# Mutating a minibinder against glutathione gamma-glutamylcysteinyltransferase

The target is glutathione gamma-glutamylcysteinyltransferase from Pseudomonadota, possibly a single domain of it.

Target sequence: MRSNFDPTIPRFTQDNVITKGQKTRAQVLGEPLAINGKQIQDFGYQVRQLDEMLRANGATTRLTIVDDNKVEQDIRNELVENLKRRADYVIVAYKRDAVSQRGGGHISPLGAYDAESDSFLVLDVNPASAGWVWMPTATLVKGMRTFDTVENRGYILIQSP

Starting binder: MERYFNQALLEAAGMTPEEIEELKDLSQEEVADAIRDKFKKNFGGDPNEVLFVIIIQIIFYRR

Computed backbone of the complex, before any changes:
């Protein structure tokens, strides 16, 4: 795809990004929890939930949870190999305070890798945050090797159709 | 030295293959600025917000 996106499309966030998807969050992930009779609003995704949403809407993906056994060298190799593929994408999920940013969990795509500095360009999708940063591999891995609710964070390799 | 770019993502932002190749000669800060400026120029508004939409549209709806 090489045509321009429609600039009139309303503002999107990680909570509503699948606006043309065939399946809703509730259909894929179940009903939100209710607290004191008030339903909790959708607050984004754990990395596995995003992977499930992508797959339910037709994407081919490979989710990696960065637990203690997933070594930095293997992660670097997989991310770099994905960037070398012309049509593939990668989304990383990390904890901001583990990478010297303010806040909790965050999800953004990678745009580039620089071998000299051993850093990935993180295209931060939140305009109120740290902006687009080159994050050293070790830092990114530290951010992904953080617990989120039921398991660690990690990354999703996404094949273009 | 060696740099690898997400070719499809940057092309969706409106960069040509030639413009992407030129990024290899820039500093890290200049690379980030050039990509962000291209998103801003082509889509208006805050490019960070548009970036996620572009990714999802590429993945799900543009074949």
């Amino acid at each position: 795809m090489r045509s321009n996106f429609d600039p009139t499309i309303p503002r999107f966030t990680q909570d509503n990004v699948i606006t043309k998807g065939q399946k809703t969050r509730a259909q894929v992930l179940g009903e939100p929890l209710a607290i004191n009779g008030k339903q909790i609003q959708d607050f984004g995704y754990q990395v596995r939930q995003l992977d499930e949403m992508l797959r339910a809407n037709g994407a081919t993906t490979r989710l990696t949870i960065v637990d203690d056994n997933k070594v930095e060298q293997d992660i670097r190799n997989e991310l770099v190999e994905n960037l070398k593929r012309r049509a593939d994408y990668v989304i990383v999920a990390y904890k901001r305070d583990a990478v010297s940013q303010r806040g909790g969990g965050h999800i953004s795509p990678l745009g580039a890798y620089d071998a000299e500095s051993d850093s990935f360009l993180v295209l931060d999708v939140n305009p109120a945050s740290a902006g687009w940063v080159w994050m050293p591999t070790a830092t990114l891995v530290k951010g992904m090797r953080t617990f989120d609710t039921v398991e660690n964070r990690g990354y999703i390799l996404i094949q273009s159709p | 030295m060696e740099r690898y770019f997400n070719q499809a993502l940057l092309e969706a932002a409106g960069m040509t293959p030639e413009e992407i190749e030129e990024l290899k000669d820039l500093s890290q800060e200049e690379v980030a600025d050039a990509i962000r400026d291209k998103f801003k120029k082509n889509f208006g508004g805050d490019p960070n917000e548009v970036l996620f939409v572009i990714i999802i549209q590429i993945i799900f709806y543009r074949r």

All structures and binding effects here come from a prediction model, and none is measured.

## Step 1

Q: The starting binder is the current lead, the design to beat. Its A12 and Y61, both in helices, have no steady target contact. What do A12V and Y61F do?

A: Predicted affinity is about the same, so neither is kept. The pose shifts, with V12 only grazing target Y89 and F61 grazing target F12, probably too lightly to matter.

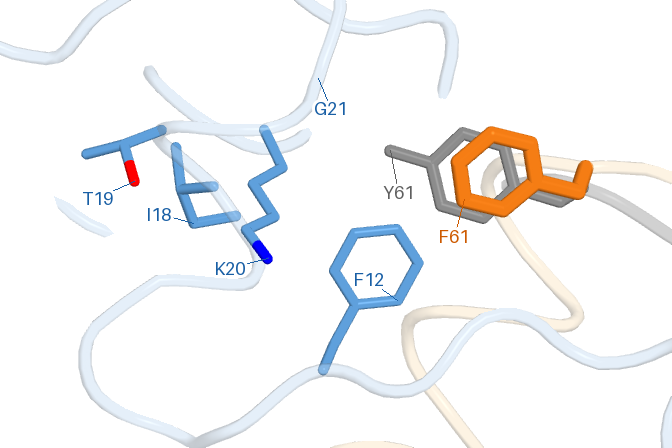
Y61F near target F12 and I18, with the old side chain gray, the new one orange and target residues blue. Only one of the repeated predictions is pictured each time, with dashes for its possible hydrogen bonds; the text counts only contacts that most of the models share.

## Step 2

Q: Binder F39 rests on target W132, I58 on target Y89 and I59 on target I158, while R63 brushes target G58 and P161. How do F39N, I58W, I59Y and R63S fare?

A: The calculation disfavors them, and the lead stands. N39 still meets target W132, but S63 has no steady partner. In a shifted pose, W58 moves to target G58, A59 and P161, and Y59 only skims target K20. The larger rings may not fit where the isoleucines sit.

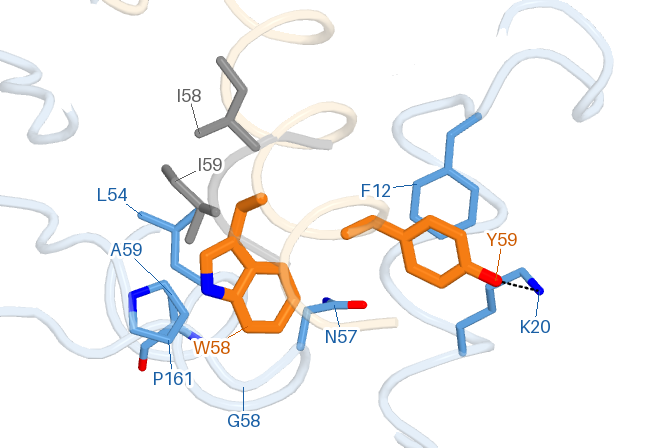
I58W and I59Y with target K20, G58, A59 and P161.

## Step 3

Q: Y4, on the binder's strand, lies against target V80, K84 and Y113. Binder V53 touches target F12, and I59 touches target I158. What follows from Y4R, V53L and I59A?

A: The variant is a poorer predicted binder and is dropped. R4 keeps the backbone hydrogen bond to target Y113 but leaves target V80 and brings positive charge near target K84. L53 retains its contact, while A59 hardly reaches the target. Repulsion and lost packing are both plausible costs.

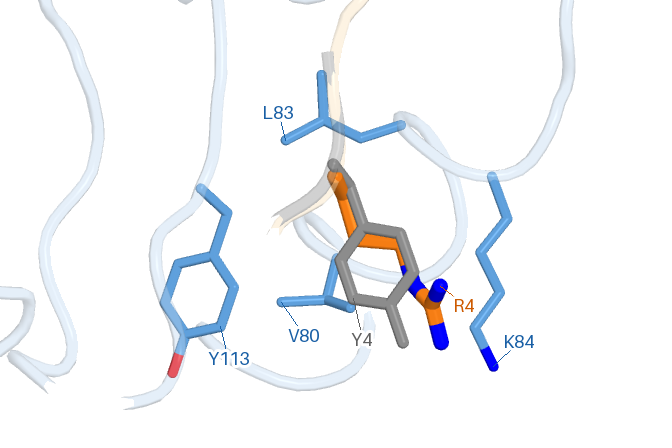
Y4R among target V80, L83, K84 and Y113.

## Step 4

Q: Binder A12 has no steady contact, A32 in the third helix just reaches target L121, W132 and W134, and R63 brushes target G58 and P161. What about A12Q, A32I and R63H?

A: Predicted affinity is higher, and this becomes the current lead. I32 settles against the residues that alanine only approached, whereas Q12 grazes target N4 and H63 finds no steady partner. Filling that hydrophobic space is the likeliest reason, though I32 is not tested alone.

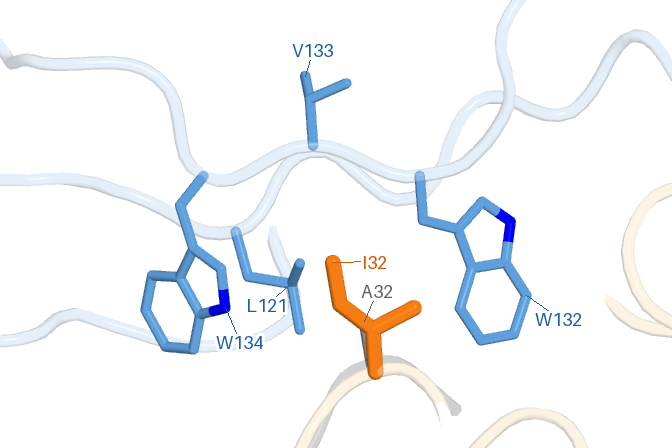
A32I beside target L121, W132 and W134.

## Step 5

Q: Binder Q28 hydrogen-bonds to target D114 and S117 and lies against target W134. Binder R36 leans on target W132. How do Q28P and R36K compare with the current lead?

A: They are predicted to weaken binding and are set aside. The tryptophan contacts survive, but proline has no side-chain amide to bond with target D114 and S117, which probably explains the loss.

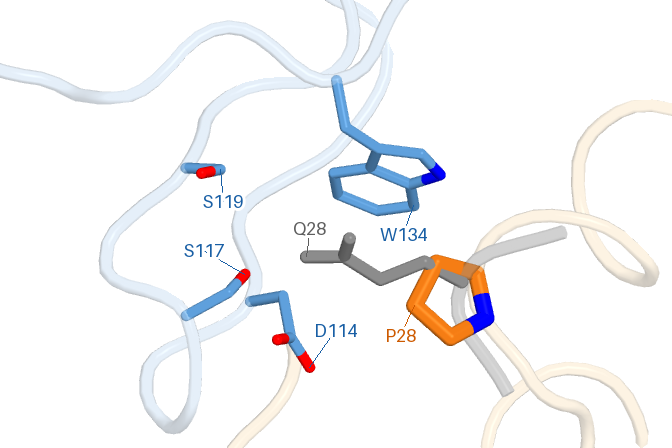
Q28P with target D114, S117 and W134.

## Step 6

Q: Binder M1 grazes target E116, and P17 has no steady contact. Binder A8 bonds to the backbone of target R86 and touches target A87 and Y89. Binder F52 covers target F12, T13, Q14, V17 and V125. What comes of M1H, A8I, P17D and F52R?

A: The calculation favors the set, making it the current lead. H1 hydrogen-bonds to target E116, D17 forms a salt bridge with target R86, and I8 keeps alanine's partners. R52 trades broad packing for a hydrogen bond to the backbone of target V125. The new polar pairings may share the credit.

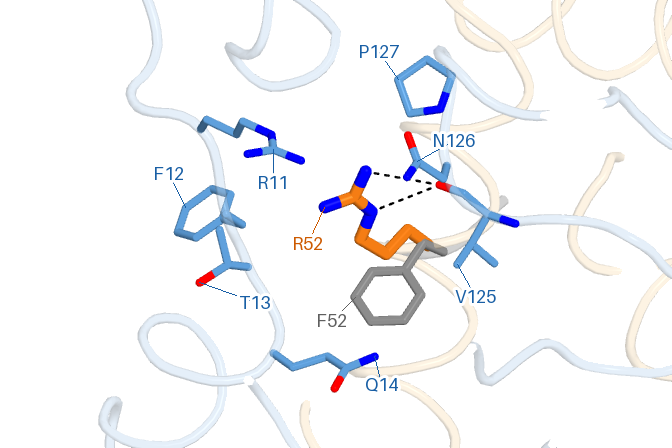
F52R near target F12, Q14 and V125.

## Step 7

Q: N6, just past the binder's strand, touches target L83 and bonds to the backbones of target D88 and G111. Binder I8 meets target R86, A87 and Y89, and D46 skims target P127. What do N6M, I8V and D46M bring?

A: By the model, this variant is less likely to bind, so the lead stays. M6 loses the bond to target D88, V8 retains only target Y89, and M46 has no steady contact. The pose shifts and binder D17 parts from target R86, suggesting a loosened grip around that arginine.

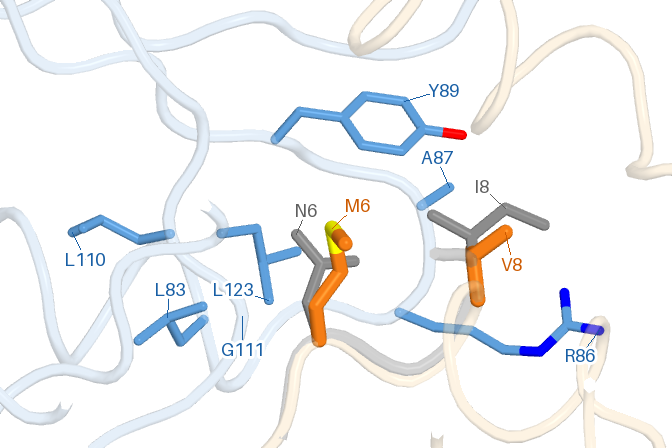
N6M and I8V with target L83, R86, Y89 and G111.

## Step 8

Q: Binder Y4 lies on target V80, K84 and Y113, and Q28 bonds to target D114, S117 and W134. Binder V31 and F39 touch target W134 and W132, respectively. What is the effect of Y4E, Q28E, V31L and F39K?

A: Predicted affinity is far lower, and all are discarded. The model cannot place the binder reliably, so there are no contacts to interpret. Charges at hydrophobic sites, and an acid near target D114, are possible causes.

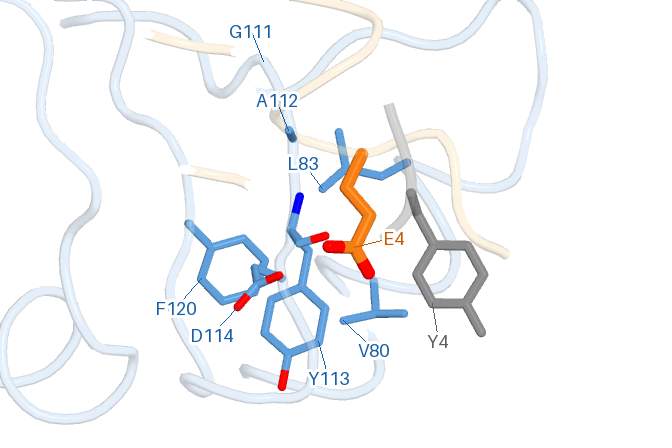
Y4E near target V80, L83 and Y113, with the variant laid onto the earlier design's pose.

## Step 9

Q: In the binder's fourth helix, N48 bonds to the backbone of target D124 and touches target V125 and P127, while I55 rests on target P109. Do N48Q and I55L change anything?

A: The calculation has no real preference, and the lead is unchanged. The longer Q48 also reaches target W132 and the backbone of target N126, and L55 stays on target P109. These added contacts bring no clear predicted gain.

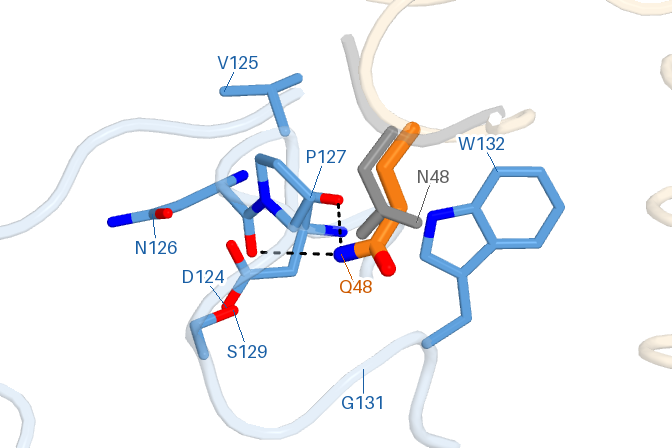
N48Q beside target D124, N126, P127 and W132.

## Step 10

Q: Binder N6 bonds to target D88 and G111, and R52 to target V125. Binder I59 touches target L54 and I158, and F60 touches target Q22, L54 and N57. How do N6Y, R52D, I59F and F60W do?

A: The result is a poorer predicted binder and is not kept. Y6 spreads over more of the target but gives up the bond to target D88. D52 loses steady contact, F59 leaves target I158, and W60 moves to target F12. The added bulk may force the accompanying shift in pose.

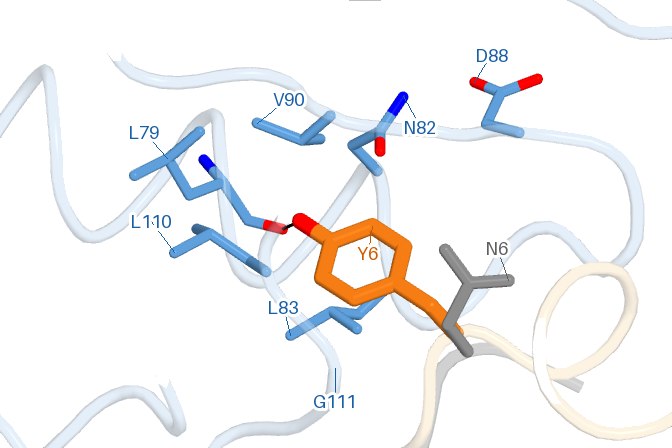
N6Y among target L83, D88, V90, L110 and G111.

## Step 11

Q: Binder R3 forms a salt bridge with target D114, as binder E11 and D17 do with target R86. Binder Q28 bonds to target D114, S117 and W134. What happens with R3P, E11W, D17E and Q28M?

A: They are predicted to weaken binding greatly, and the lead holds. E17 keeps its salt bridge, but P3 and W11 cannot, and M28 makes no side-chain hydrogen bonds. The pose shifts and binder E2 loses its backbone bond to target A115, perhaps because proline distorts the adjoining strand.

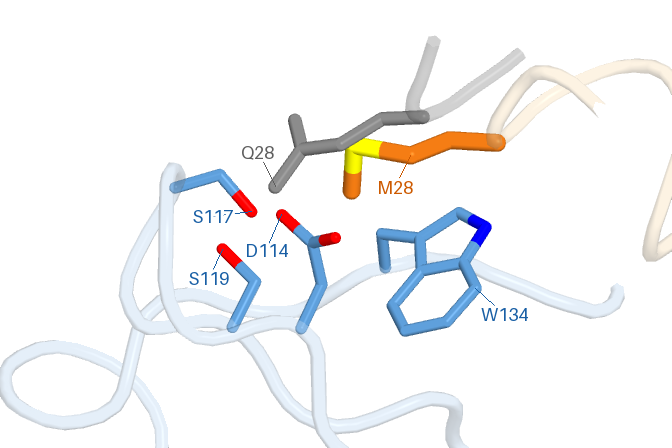
Q28M with target D114, S117 and W134.

## Step 12

Q: Binder Q28 hydrogen-bonds to target D114 and S117, and binder P47 sits against target W132. How does the model judge Q28D with P47M?

A: Predicted affinity is lower, so the pair is dropped. M47 keeps the tryptophan contact, but D28 loses those hydrogen bonds and the pose shifts. Its negative charge probably repels nearby target D114.

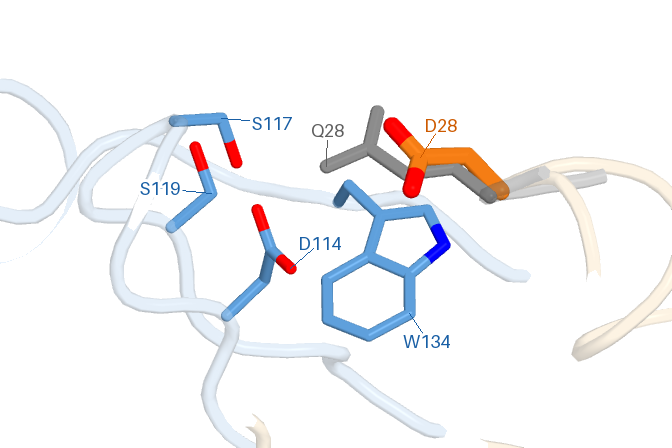
Q28D next to target D114, S117 and W134.

## Step 13

Q: Binder E2 pairs with the backbone of target A115, I32 nestles against target L121, W132 and W134, and N48 bonds to target D124. What do E2K, I32Y and N48L yield?

A: The calculation strongly disfavors them, and none is kept. K2 preserves the backbone pairing. In a shifted pose, Y32 bonds to the backbone of target W132 but leaves target L121 and W134, while L48 only skims target V125. Tyrosine may be too large here, and leucine cannot replace an amide's hydrogen bonding.

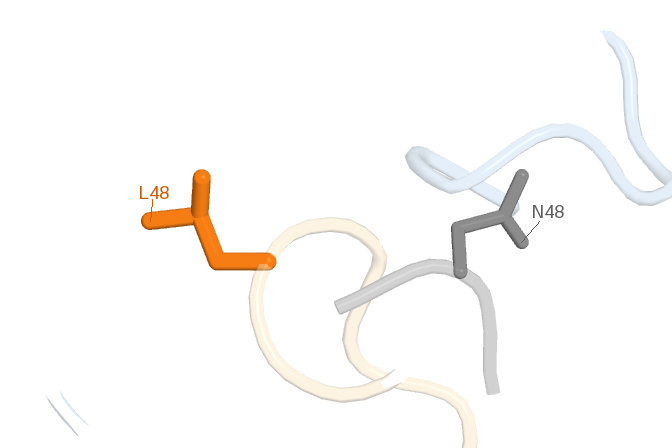
N48L, with the old binder laid onto the new pose and no target residue close enough to draw.

## Step 14

Q: Binder E2 meets target A115, I32 meets target L121, W132 and W134, R52 bonds to target V125, and R62 has no steady partner. What about E2A, I32L, R52N and R62E?

A: This variant is less likely to bind, by the model, and the lead remains. A2 keeps its backbone bond, L32 keeps isoleucine's partners, N52 switches to target F12, and E62 grazes target P161. Binder H1 and N6 lose their bonds to target E116 and D88, but the contacts single out no cause.

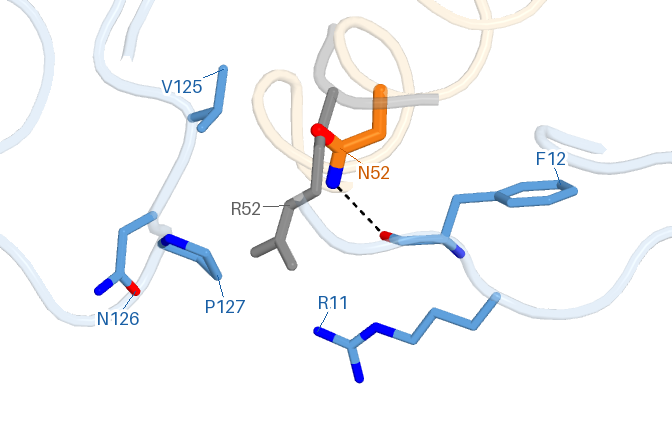
R52N near target R11, F12 and V125.

## Step 15

Q: Binder Q7 lies against target R86, Q28 bonds to target D114, S117 and W134, and R62 has no steady contact. How do Q7T, Q28P and R62Y fare?

A: Predicted affinity falls, and they are left behind. T7 stays on target R86 and Y62 finds target N4. As in step 5, P28 lacks the bonds to target D114 and S117, again the likely cost.

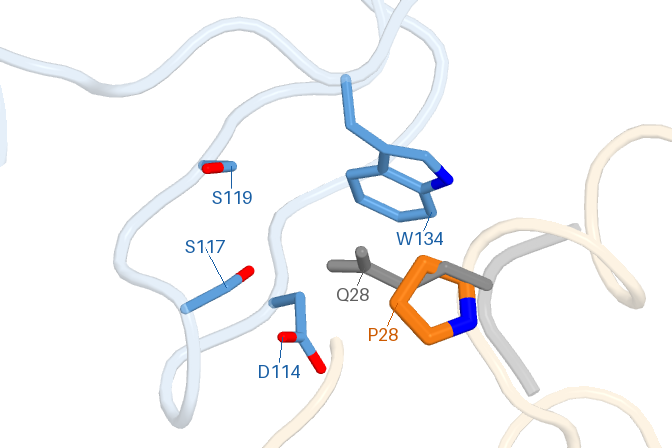
Q28P beside target D114, S117 and W134.

## Step 16

Q: Binder Q7 touches target R86, N48 bonds to target D124, V53 grazes target F5 and F12, and I55 rests on target P109. What follows from Q7T, N48Q, V53D and I55L?

A: The variant is a better predicted binder and becomes the current lead. D53 forms a salt bridge with target R11 and bonds to the backbone of target F12. Q48 adds backbone partners at target N126 and A130, L55 adds target Y89, and T7 stays on target R86. Since N48Q with I55L is neutral in step 9, D53 is the likeliest contributor, though T7 may help.

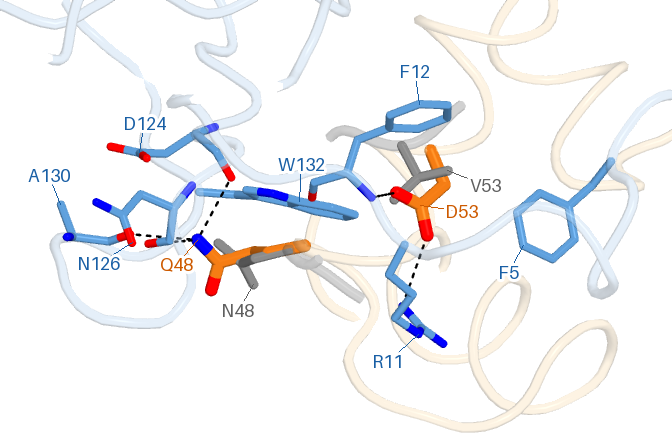
N48Q and V53D with target R11, F12, D124, N126 and A130.

## Step 17

Q: Binder N6 bonds to the backbones of target D88 and G111, I32 lies against target L121, W132 and W134, and Y61 has no steady contact. What do N6L, I32V and Y61D do?

A: They are predicted to weaken binding and are not carried forward. L6 swaps the bond to target D88 for contact with target Y89, and D61 skims target T19 and Q22. V32 only just reaches isoleucine's partners, suggesting that it underfills the space.

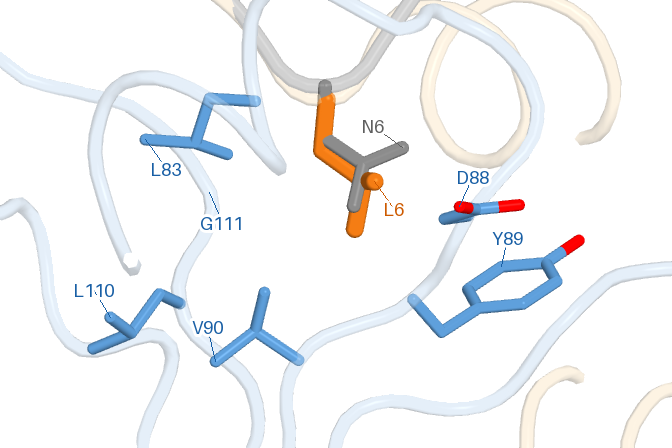
N6L near target D88, Y89 and G111.

## Step 18

Q: Binder N6 bonds to target D88 and G111, and binder F39 rests on target W132. What comes of N6S and F39I?

A: Predicted affinity is higher, and this becomes the current lead. S6 keeps the bond to target G111 but not to target D88, so small size may matter more than that lost bond. I39 only grazes target W132. Binder H63 gains a hydrogen bond to target Y89, but the mutated residues' own contacts do not explain the improvement.

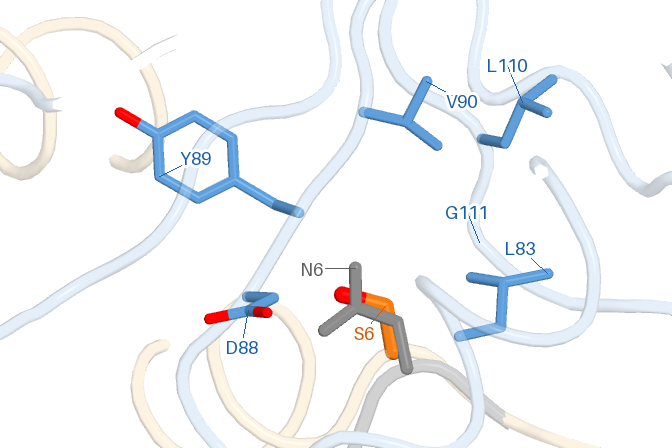
N6S near target L83, D88 and G111.

## The resulting design

The best design combines steps 4, 6, 16 and 18. It is a far better predicted binder than the start, with a confidently modelled interface.

Final binder: HERYFSTILLEQAGMTDEEIEELKDLSQEEVIDAIRDKIKKNFGGDPQEVLRDILIQIIFYRH

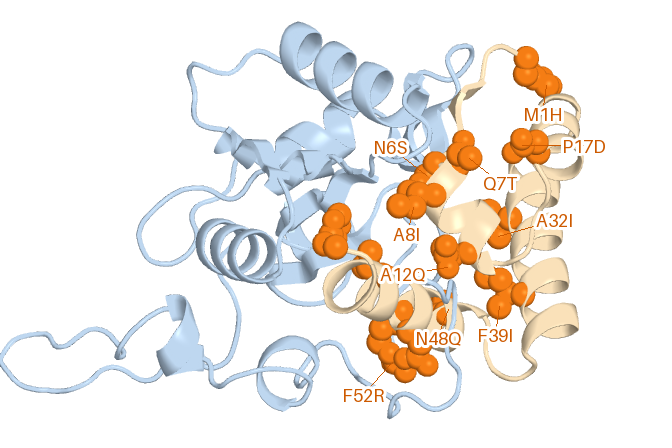
The final complex, with the target pale blue, the binder pale orange and side chains that differ from the start as orange spheres.

## What this target wants

Mutations are tested in groups, so these preferences are inferences.

The predictions favor backbone pairing of binder positions 2, 4 and 6 with target A115, Y113 and G111. They favor tyrosine at binder position 4 and a small polar residue at 6. Variants with a charge at 4, proline at 3, or methionine, leucine or tyrosine at 6 all fare worse.

Target L121, W132 and W134 form a hydrophobic patch best served by isoleucine at binder position 32. Beside it, every replacement of binder Q28 is disfavored, consistent with a need for a neutral amide facing target D114 and S117. In the fourth helix, the calculation favors an amide at binder position 48 for the target's backbone and arginine at 52. It also favors retaining binder I58, I59 and F60 against the surface around target Y89, L54 and I18.

Finally, the predictions favor complementary charges: binder R3 for target D114, binder E11 and D17 for target R86, and binder E49 and D53 for target R11. They argue against an acid beside target D114 or a base beside target K84.